The starting design was a 67-residue minibinder that laid its first strand along an exposed strand of its target, 1,4-dihydroxy-2-naphthoyl-CoA hydrolase from Nostoc sp. All structures were modelled, and every effect on binding came from a computed interface score rather than an experiment.

Target sequence: MPFTYHRTINFQDTDAAGVVYFANILSICHEGYEASLRTSGISLKEFFTNPSMAFPIVHASVDFLRPLFCGAQVIISLVPQKIGAEKFEINYEIYLADVLVAKAVTRHVCIDANTRSKQELSMEIIQWLDGYRKDTEEVERRKAREVV

Starting binder sequence: SRRMEVHNVELDGRRYLAAPIEELGPREFVVDLFDLFGRYLSRRVIVAEAPFPEDDDEFVAVNVRER

Binder Arg2, Met4 and Val6 made backbone hydrogen bonds with target Phe64, Val62 and Ala60, respectively, and binder Leu36 paired with target Ile57. Binder Met4, Val6, Ala19 and Phe34 gathered around Phe22, on a neighbouring target helix. Each mutant was built from, and compared with, the best design so far.

The first mutant combined Arg15Asp in strand 3 with Phe34Tyr in strand 4. Arg15 had lain near the like-charged target Arg116, and Phe34 against target Phe22, Ala23 and Leu26. Predicted affinity was essentially unchanged, and the starting design was retained. Asp15 formed a salt bridge with Arg116, but Tyr34 kept only the Ala23 contact, so better charge pairing may have been offset by poorer packing.

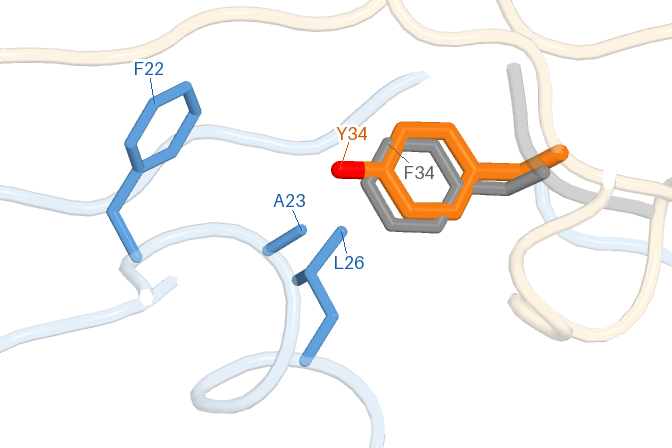
Phe34Tyr is shown with the old side chain in gray, the new one in orange and target Phe22, Ala23 and Leu26 in blue. In every panel, a dashed line is a polar contact in that particular model; a bond that most other predictions lack is treated as absent in the text.

Asp56Pro replaced a loop residue that had touched target Val58 and formed salt bridges with target Lys87 and Arg107. The mutant scored level with the start and was set aside. Pro56 rested on target His59, while binder Asp57 took up Arg107 and released target Lys118. The neighbouring carboxylate may have partly covered for the missing one.

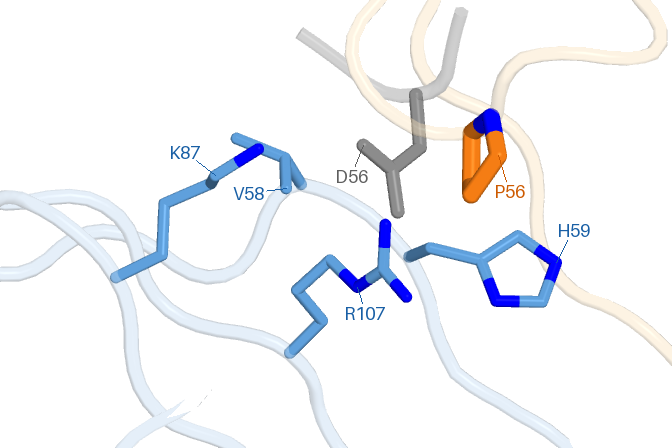
Asp56Pro is shown with target Val58, His59, Lys87 and Arg107.

Ala19Leu enlarged a strand 3 side chain that had contacted target Phe22. Predicted affinity rose, making this the best design so far. Leu19 met the same ring, and the larger aliphatic group probably buried it more fully. The gain belonged to this substitution alone and came despite the loss of salt bridges to target Lys87 and Lys118.

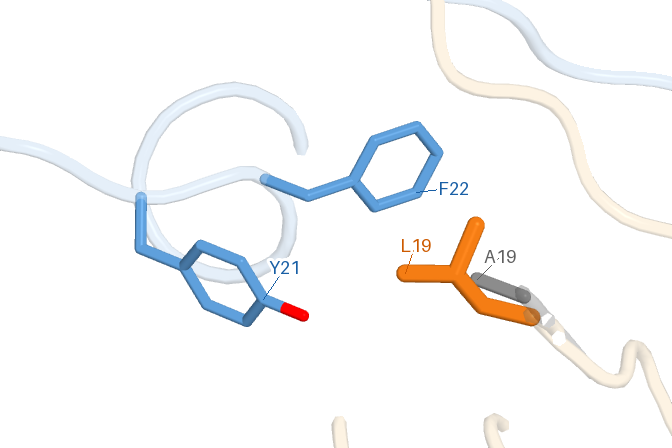
Ala19Leu is shown beside target Tyr21 and Phe22.

Glu5Arg and Phe59Arg were introduced together. Glu5, in strand 1, had lain against target His59 and Ser61, and the loop residue Phe59 against target Val58. The score hardly moved, and neither substitution was kept. Arg5 retained only Ser61, and Arg59 had no stable partner. New polar contacts elsewhere, including salt bridges to target Arg107, may have balanced these losses.

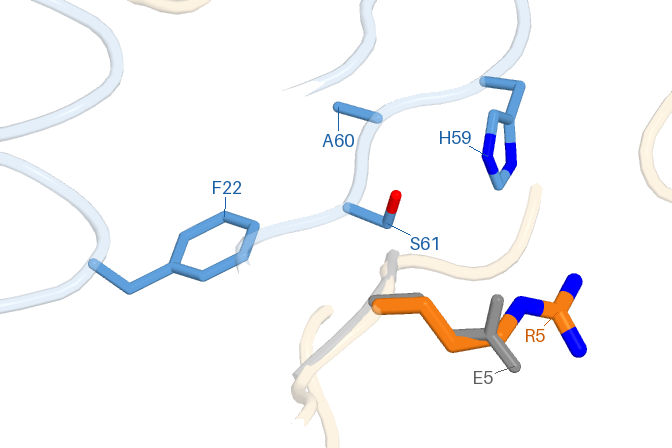
Glu5Arg is shown with target Phe22, His59, Ala60 and Ser61.

The next mutant carried His7Tyr, Leu19Ala and Phe34Leu. His7, in strand 2, had made no lasting contact; Leu19 and Phe34 had shared target Phe22, with Phe34 also reaching Ala23 and Leu26. It was predicted to bind about as well as the best design so far, which stayed in place. Tyr7 found no partner, and Ala19 and Leu34 touched only Phe22. New contacts from binder Ile21 and Asp32 to target Tyr21 may explain why giving up Leu19 carried no net cost.

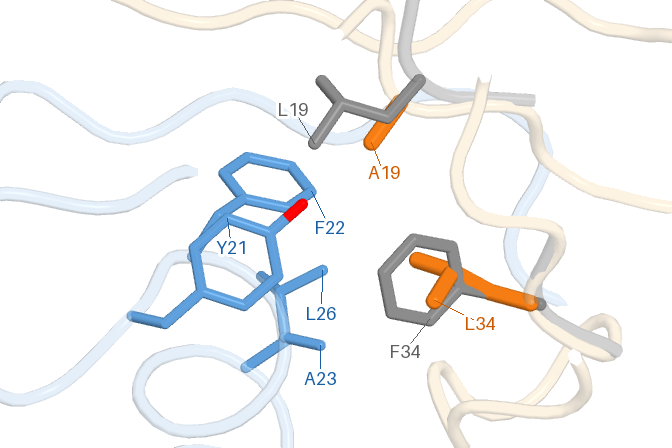
Phe34Leu and Leu19Ala are shown with target Tyr21, Phe22, Ala23 and Leu26.

Glu5Leu, Phe34Met and Phe37Trp altered residues that had contacted, respectively, target His59 and Ser61, the target's Phe22 helix, and target Phe48. This mutant scored far below the best design so far. Leu5 lost His59, Met34 lost target Leu26, and Trp37 only grazed target His30, Phe48 and Ile57. The salt bridge from binder Arg3 to target Asp63 also disappeared. Looser packing at several sites was a plausible cause, but no substitution could be singled out.

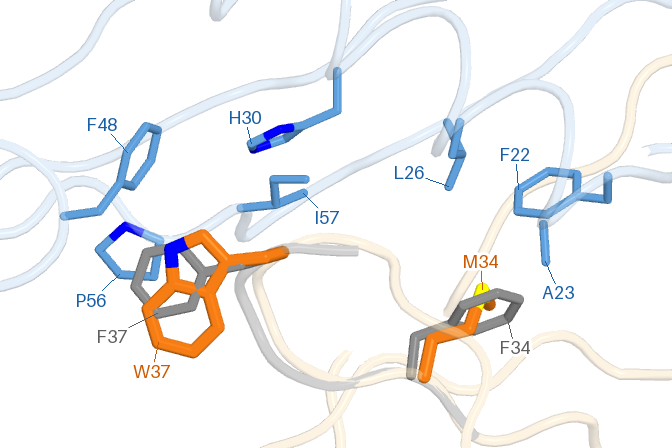
Phe34Met and Phe37Trp are shown with target Phe22, Ala23, Leu26, His30, Phe48, Pro56 and Ile57.

Glu58Asp shortened a loop side chain that had no persistent contact with the target. Predicted affinity held steady, and Glu58 was retained. Asp58 gained a salt bridge with target Lys87, but surface ion pairs compete with water, which may be why it added so little.

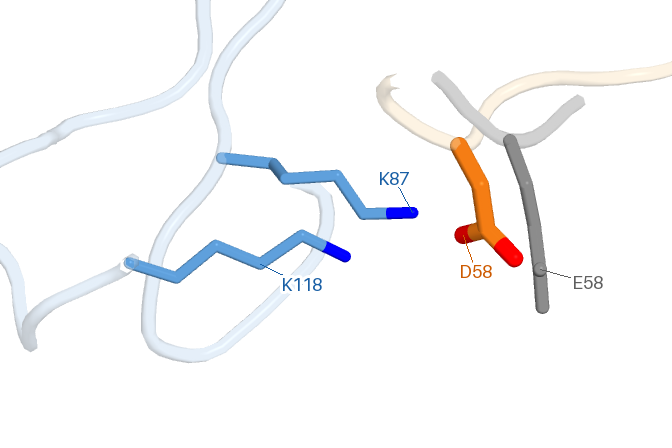
Glu58Asp is shown with target Lys87 and Lys118.

Ser1Trp, Val6Ile and Leu36Trp enlarged three loop residues. Ser1 had brushed target Phe64 and Leu65, Val6 had sat against target Phe22 and Ala60, and Leu36 against target Pro56. Predicted affinity fell sharply. Trp1 made no stable contact, Ile6 kept the partners of valine, and Trp36 additionally reached target Ile111 and Arg116. Binder Arg2 lost its backbone pairing with Phe64, and Arg3 its salt bridge with target Asp63, suggesting that added bulk somewhere had disturbed the first strand.

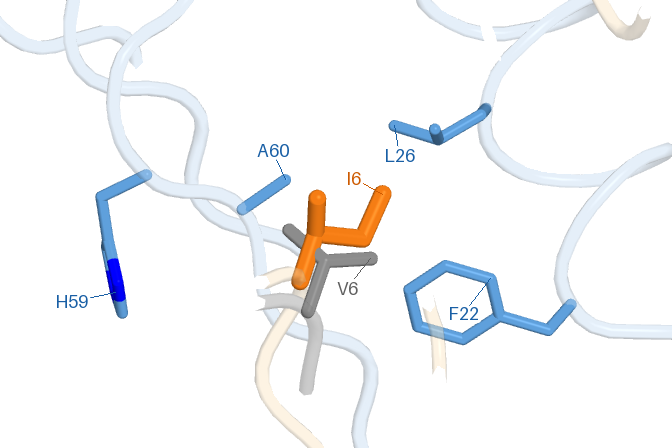
Val6Ile is shown with target Phe22, Leu26, His59 and Ala60.

Ser1Tyr was paired with Phe34Tyr, changing the terminal residue near target Leu65 and the ring that lay on target Phe22, Ala23 and Leu26. The pair was inferior by the score. Tyr1 touched Leu65 and hydrogen-bonded to target Asp63, while Tyr34 kept its packing and added a hydrogen bond to the Ala23 backbone. These contacts did not explain the decline.

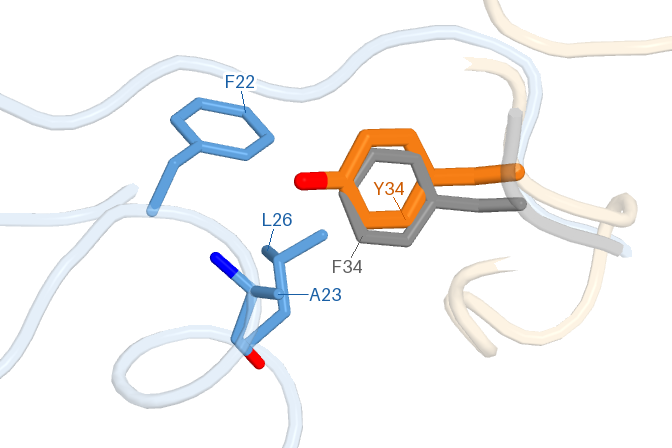
Phe34Tyr is shown against target Phe22, Ala23 and Leu26.

Arg2Trp, Val6Ala and Phe34Leu followed. Arg2 had held target Phe64 through the backbone alone, Val6 had touched target Phe22 and Ala60, and Phe34 had spanned the target helix. The mutant scored about the same as the best design so far and was not adopted. Trp2 added packing against target Tyr21 and Phe64, whereas the Ala6 and Leu34 side chains reached only Phe22. A gain at position 2 may have cancelled the losses from the smaller residues.

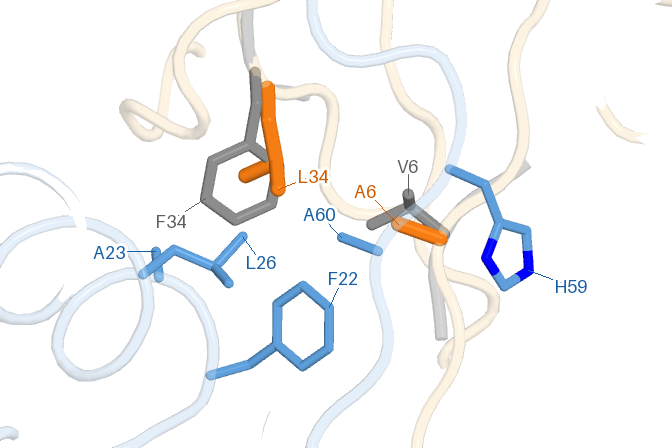
Val6Ala and Phe34Leu are shown with target Phe22, Ala23, Leu26, His59 and Ala60.

Met4Phe changed a strand 1 residue nestled among target Tyr21, Phe22 and Phe64. This single mutant was predicted to bind worse. Phe4 kept the same neighbours and the backbone bond to target Val62, so no lost contact accounted for the result. Flexible methionine probably fitted this aromatic cluster more comfortably than a rigid ring did.

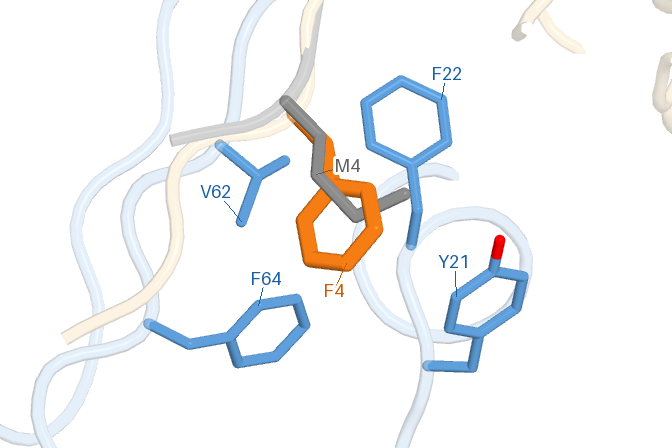
Met4Phe is shown among target Tyr21, Phe22, Val62 and Phe64.

Arg2Tyr, Val6Thr and Ser42Ala were made together. Arg2 had paired with target Phe64, Val6 had contacted target Phe22 and Ala60, and Ser42, in strand 5, had no regular partner. The mutant was superior by the score and became the best design so far, with Leu19 retained. Tyr2 added side-chain packing on Phe64. Thr6, similar in shape to valine, preserved the existing contacts and added a hydrogen bond to the Ala60 backbone. Because Ala42 stayed out of contact, positions 2 and 6 were the likelier contributors, although neither was tested alone.

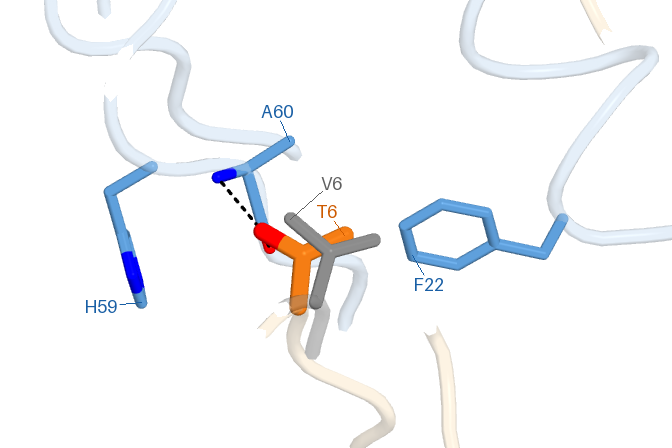
Val6Thr is shown with target Phe22, His59 and Ala60.

Another mutant combined Arg3Val, Thr6Trp and Asn8Thr. Arg3 had made polar contacts with target Ser61 and Asp63, while Thr6 and Asn8 had hydrogen-bonded to the backbones of target Ala60 and Val58. It was predicted to bind far worse. Val3 lost its polar contacts, Thr8 kept the Val58 bond, and Trp6 left target Phe22 for Ala23, Leu26, Ser61 and Val62. Crowding by the indole, loss of the Asp63 salt bridge, or both could have been responsible.

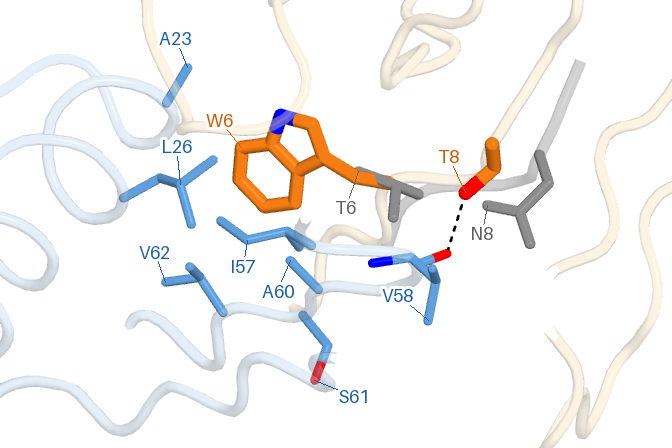
Thr6Trp and Asn8Thr are shown with target Ala23, Leu26, Ile57, Val58, Ala60, Ser61 and Val62.

Asn8Leu and Leu36Thr replaced the strand 2 residue bonded to target Val58 and the loop residue resting on target Pro56. Predicted affinity rose slightly, and both substitutions entered the best design so far. Leu8 exchanged the hydrogen bond for nonpolar contact with Val58, while Thr36 kept Pro56 and the backbone pairing with target Ile57. Binder Phe59 also settled against target Val109 and Ile111. Extra hydrophobic burial may have supplied the small gain.

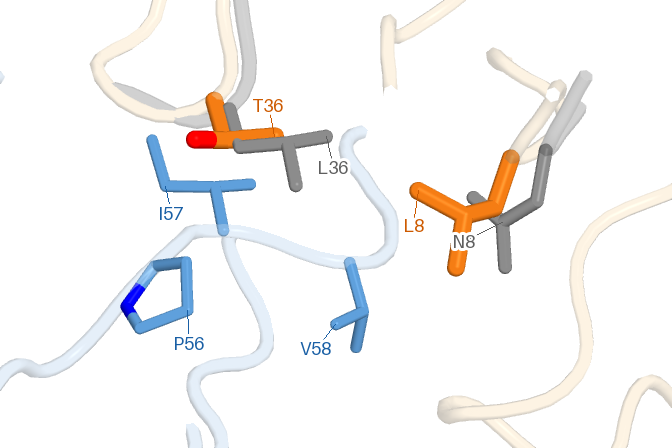
Leu36Thr and Asn8Leu are shown with target Pro56, Ile57 and Val58.

Arg15Tyr, Phe37Asn and Arg39Phe came next. Arg15 had remained near target Arg116, Phe37 had touched target Phe48, and the loop residue Arg39 had lacked a steady partner. The score was little changed, and the substitutions were dropped. Tyr15 lay against Arg116 and Phe39 reached target Ser27 and His30, but Asn37 made only glancing contact. Relief of charge repulsion and new packing may have made up for the missing ring.

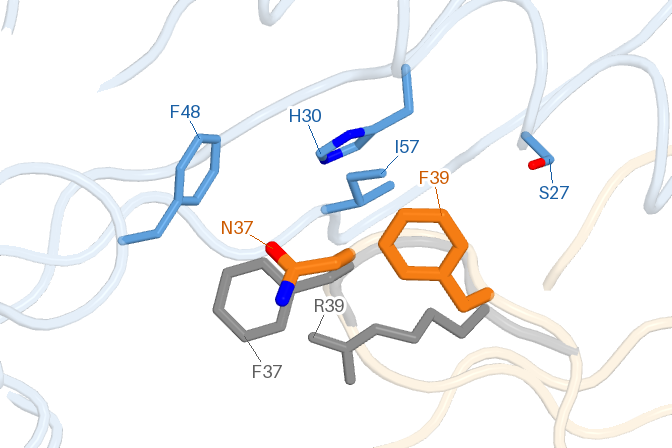
Phe37Asn and Arg39Phe are shown with target Ser27, His30, Phe48 and Ile57.

Tyr2Arg, Thr6Pro and Leu8Asn changed residues that had engaged target Phe64, Ala60 and Val58, respectively. The mutant was far inferior by the score. Its placement on the target was too uncertain for contacts to be assigned. Arg2 and Asn8 had been accommodated earlier, so suspicion fell on proline, which lacks the amide hydrogen used in strand pairing and restricts the backbone.

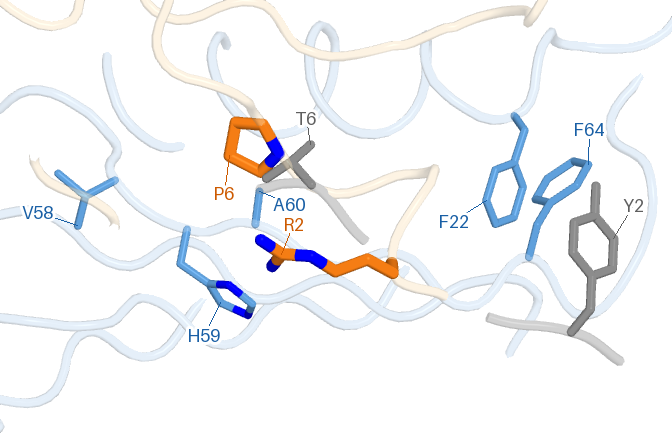
Thr6Pro and Tyr2Arg are shown with target Phe22, Val58, His59, Ala60 and Phe64.

Glu5Tyr, Thr6Phe and Thr36Leu were also combined. Glu5 had contacted target His59 and Ser61, Thr6 target Phe22 and Ala60, and Thr36 target Pro56 and Ile57. Predicted affinity fell steeply. Tyr5 and Leu36 kept the same neighbours, but Phe6 lost Phe22 and the extra Ala60 hydrogen bond, reaching instead to target Ala23, Leu26 and Val62. Binder Met4 lost target Tyr21 and Phe64. As with tryptophan, a large ring at position 6 may have displaced nearby packing.

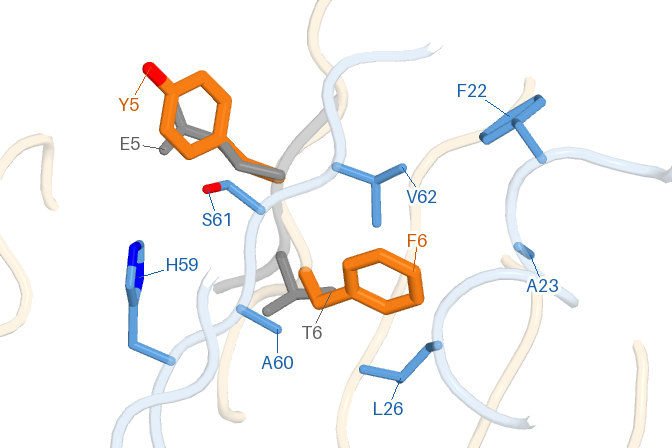
Thr6Phe and Glu5Tyr are shown with target Phe22, Ala23, Leu26, His59, Ala60, Ser61 and Val62.

The best design overall carried Arg2Tyr, Val6Thr, Asn8Leu, Ala19Leu, Leu36Thr and Ser42Ala. It scored far above the starting design, and its interface was predicted with confidence.

Final binder sequence: SYRMETHLVELDGRRYLALPIEELGPREFVVDLFDTFGRYLARRVIVAEAPFPEDDDEFVAVNVRER

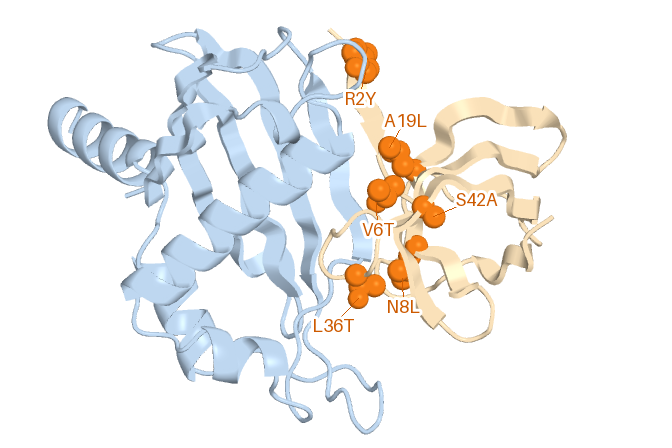
The final complex is shown with the target in pale blue, the binder in pale orange and the side chains that differ from the start as orange spheres.

The predictions favored a binder that paired its backbone with target Phe64, Val62, Ala60 and Ile57 through positions 2, 4, 6 and 36, and enclosed target Phe22 in nonpolar side chains. Single substitutions supported leucine over alanine at position 19 and methionine over phenylalanine at position 4. Combined substitutions suggested an aromatic residue at position 2, a small residue such as threonine at position 6, and leucine at position 8 alongside threonine at position 36. The best design also retained Arg3 opposite target Asp63, Phe34 on the target helix and Phe37 against target Phe48, although Leu34 and Asn37 were tolerated in some combinations.

The predictions argued most consistently against proline or a side chain larger than valine or threonine at position 6: every such mutant scored far lower, though each carried other substitutions too. Aromatic residues at position 1 likewise appeared only in inferior mutants. Rearranging peripheral salt bridges brought no clear benefit, and predicted affinity appeared to depend more on close packing around an undisturbed strand pair.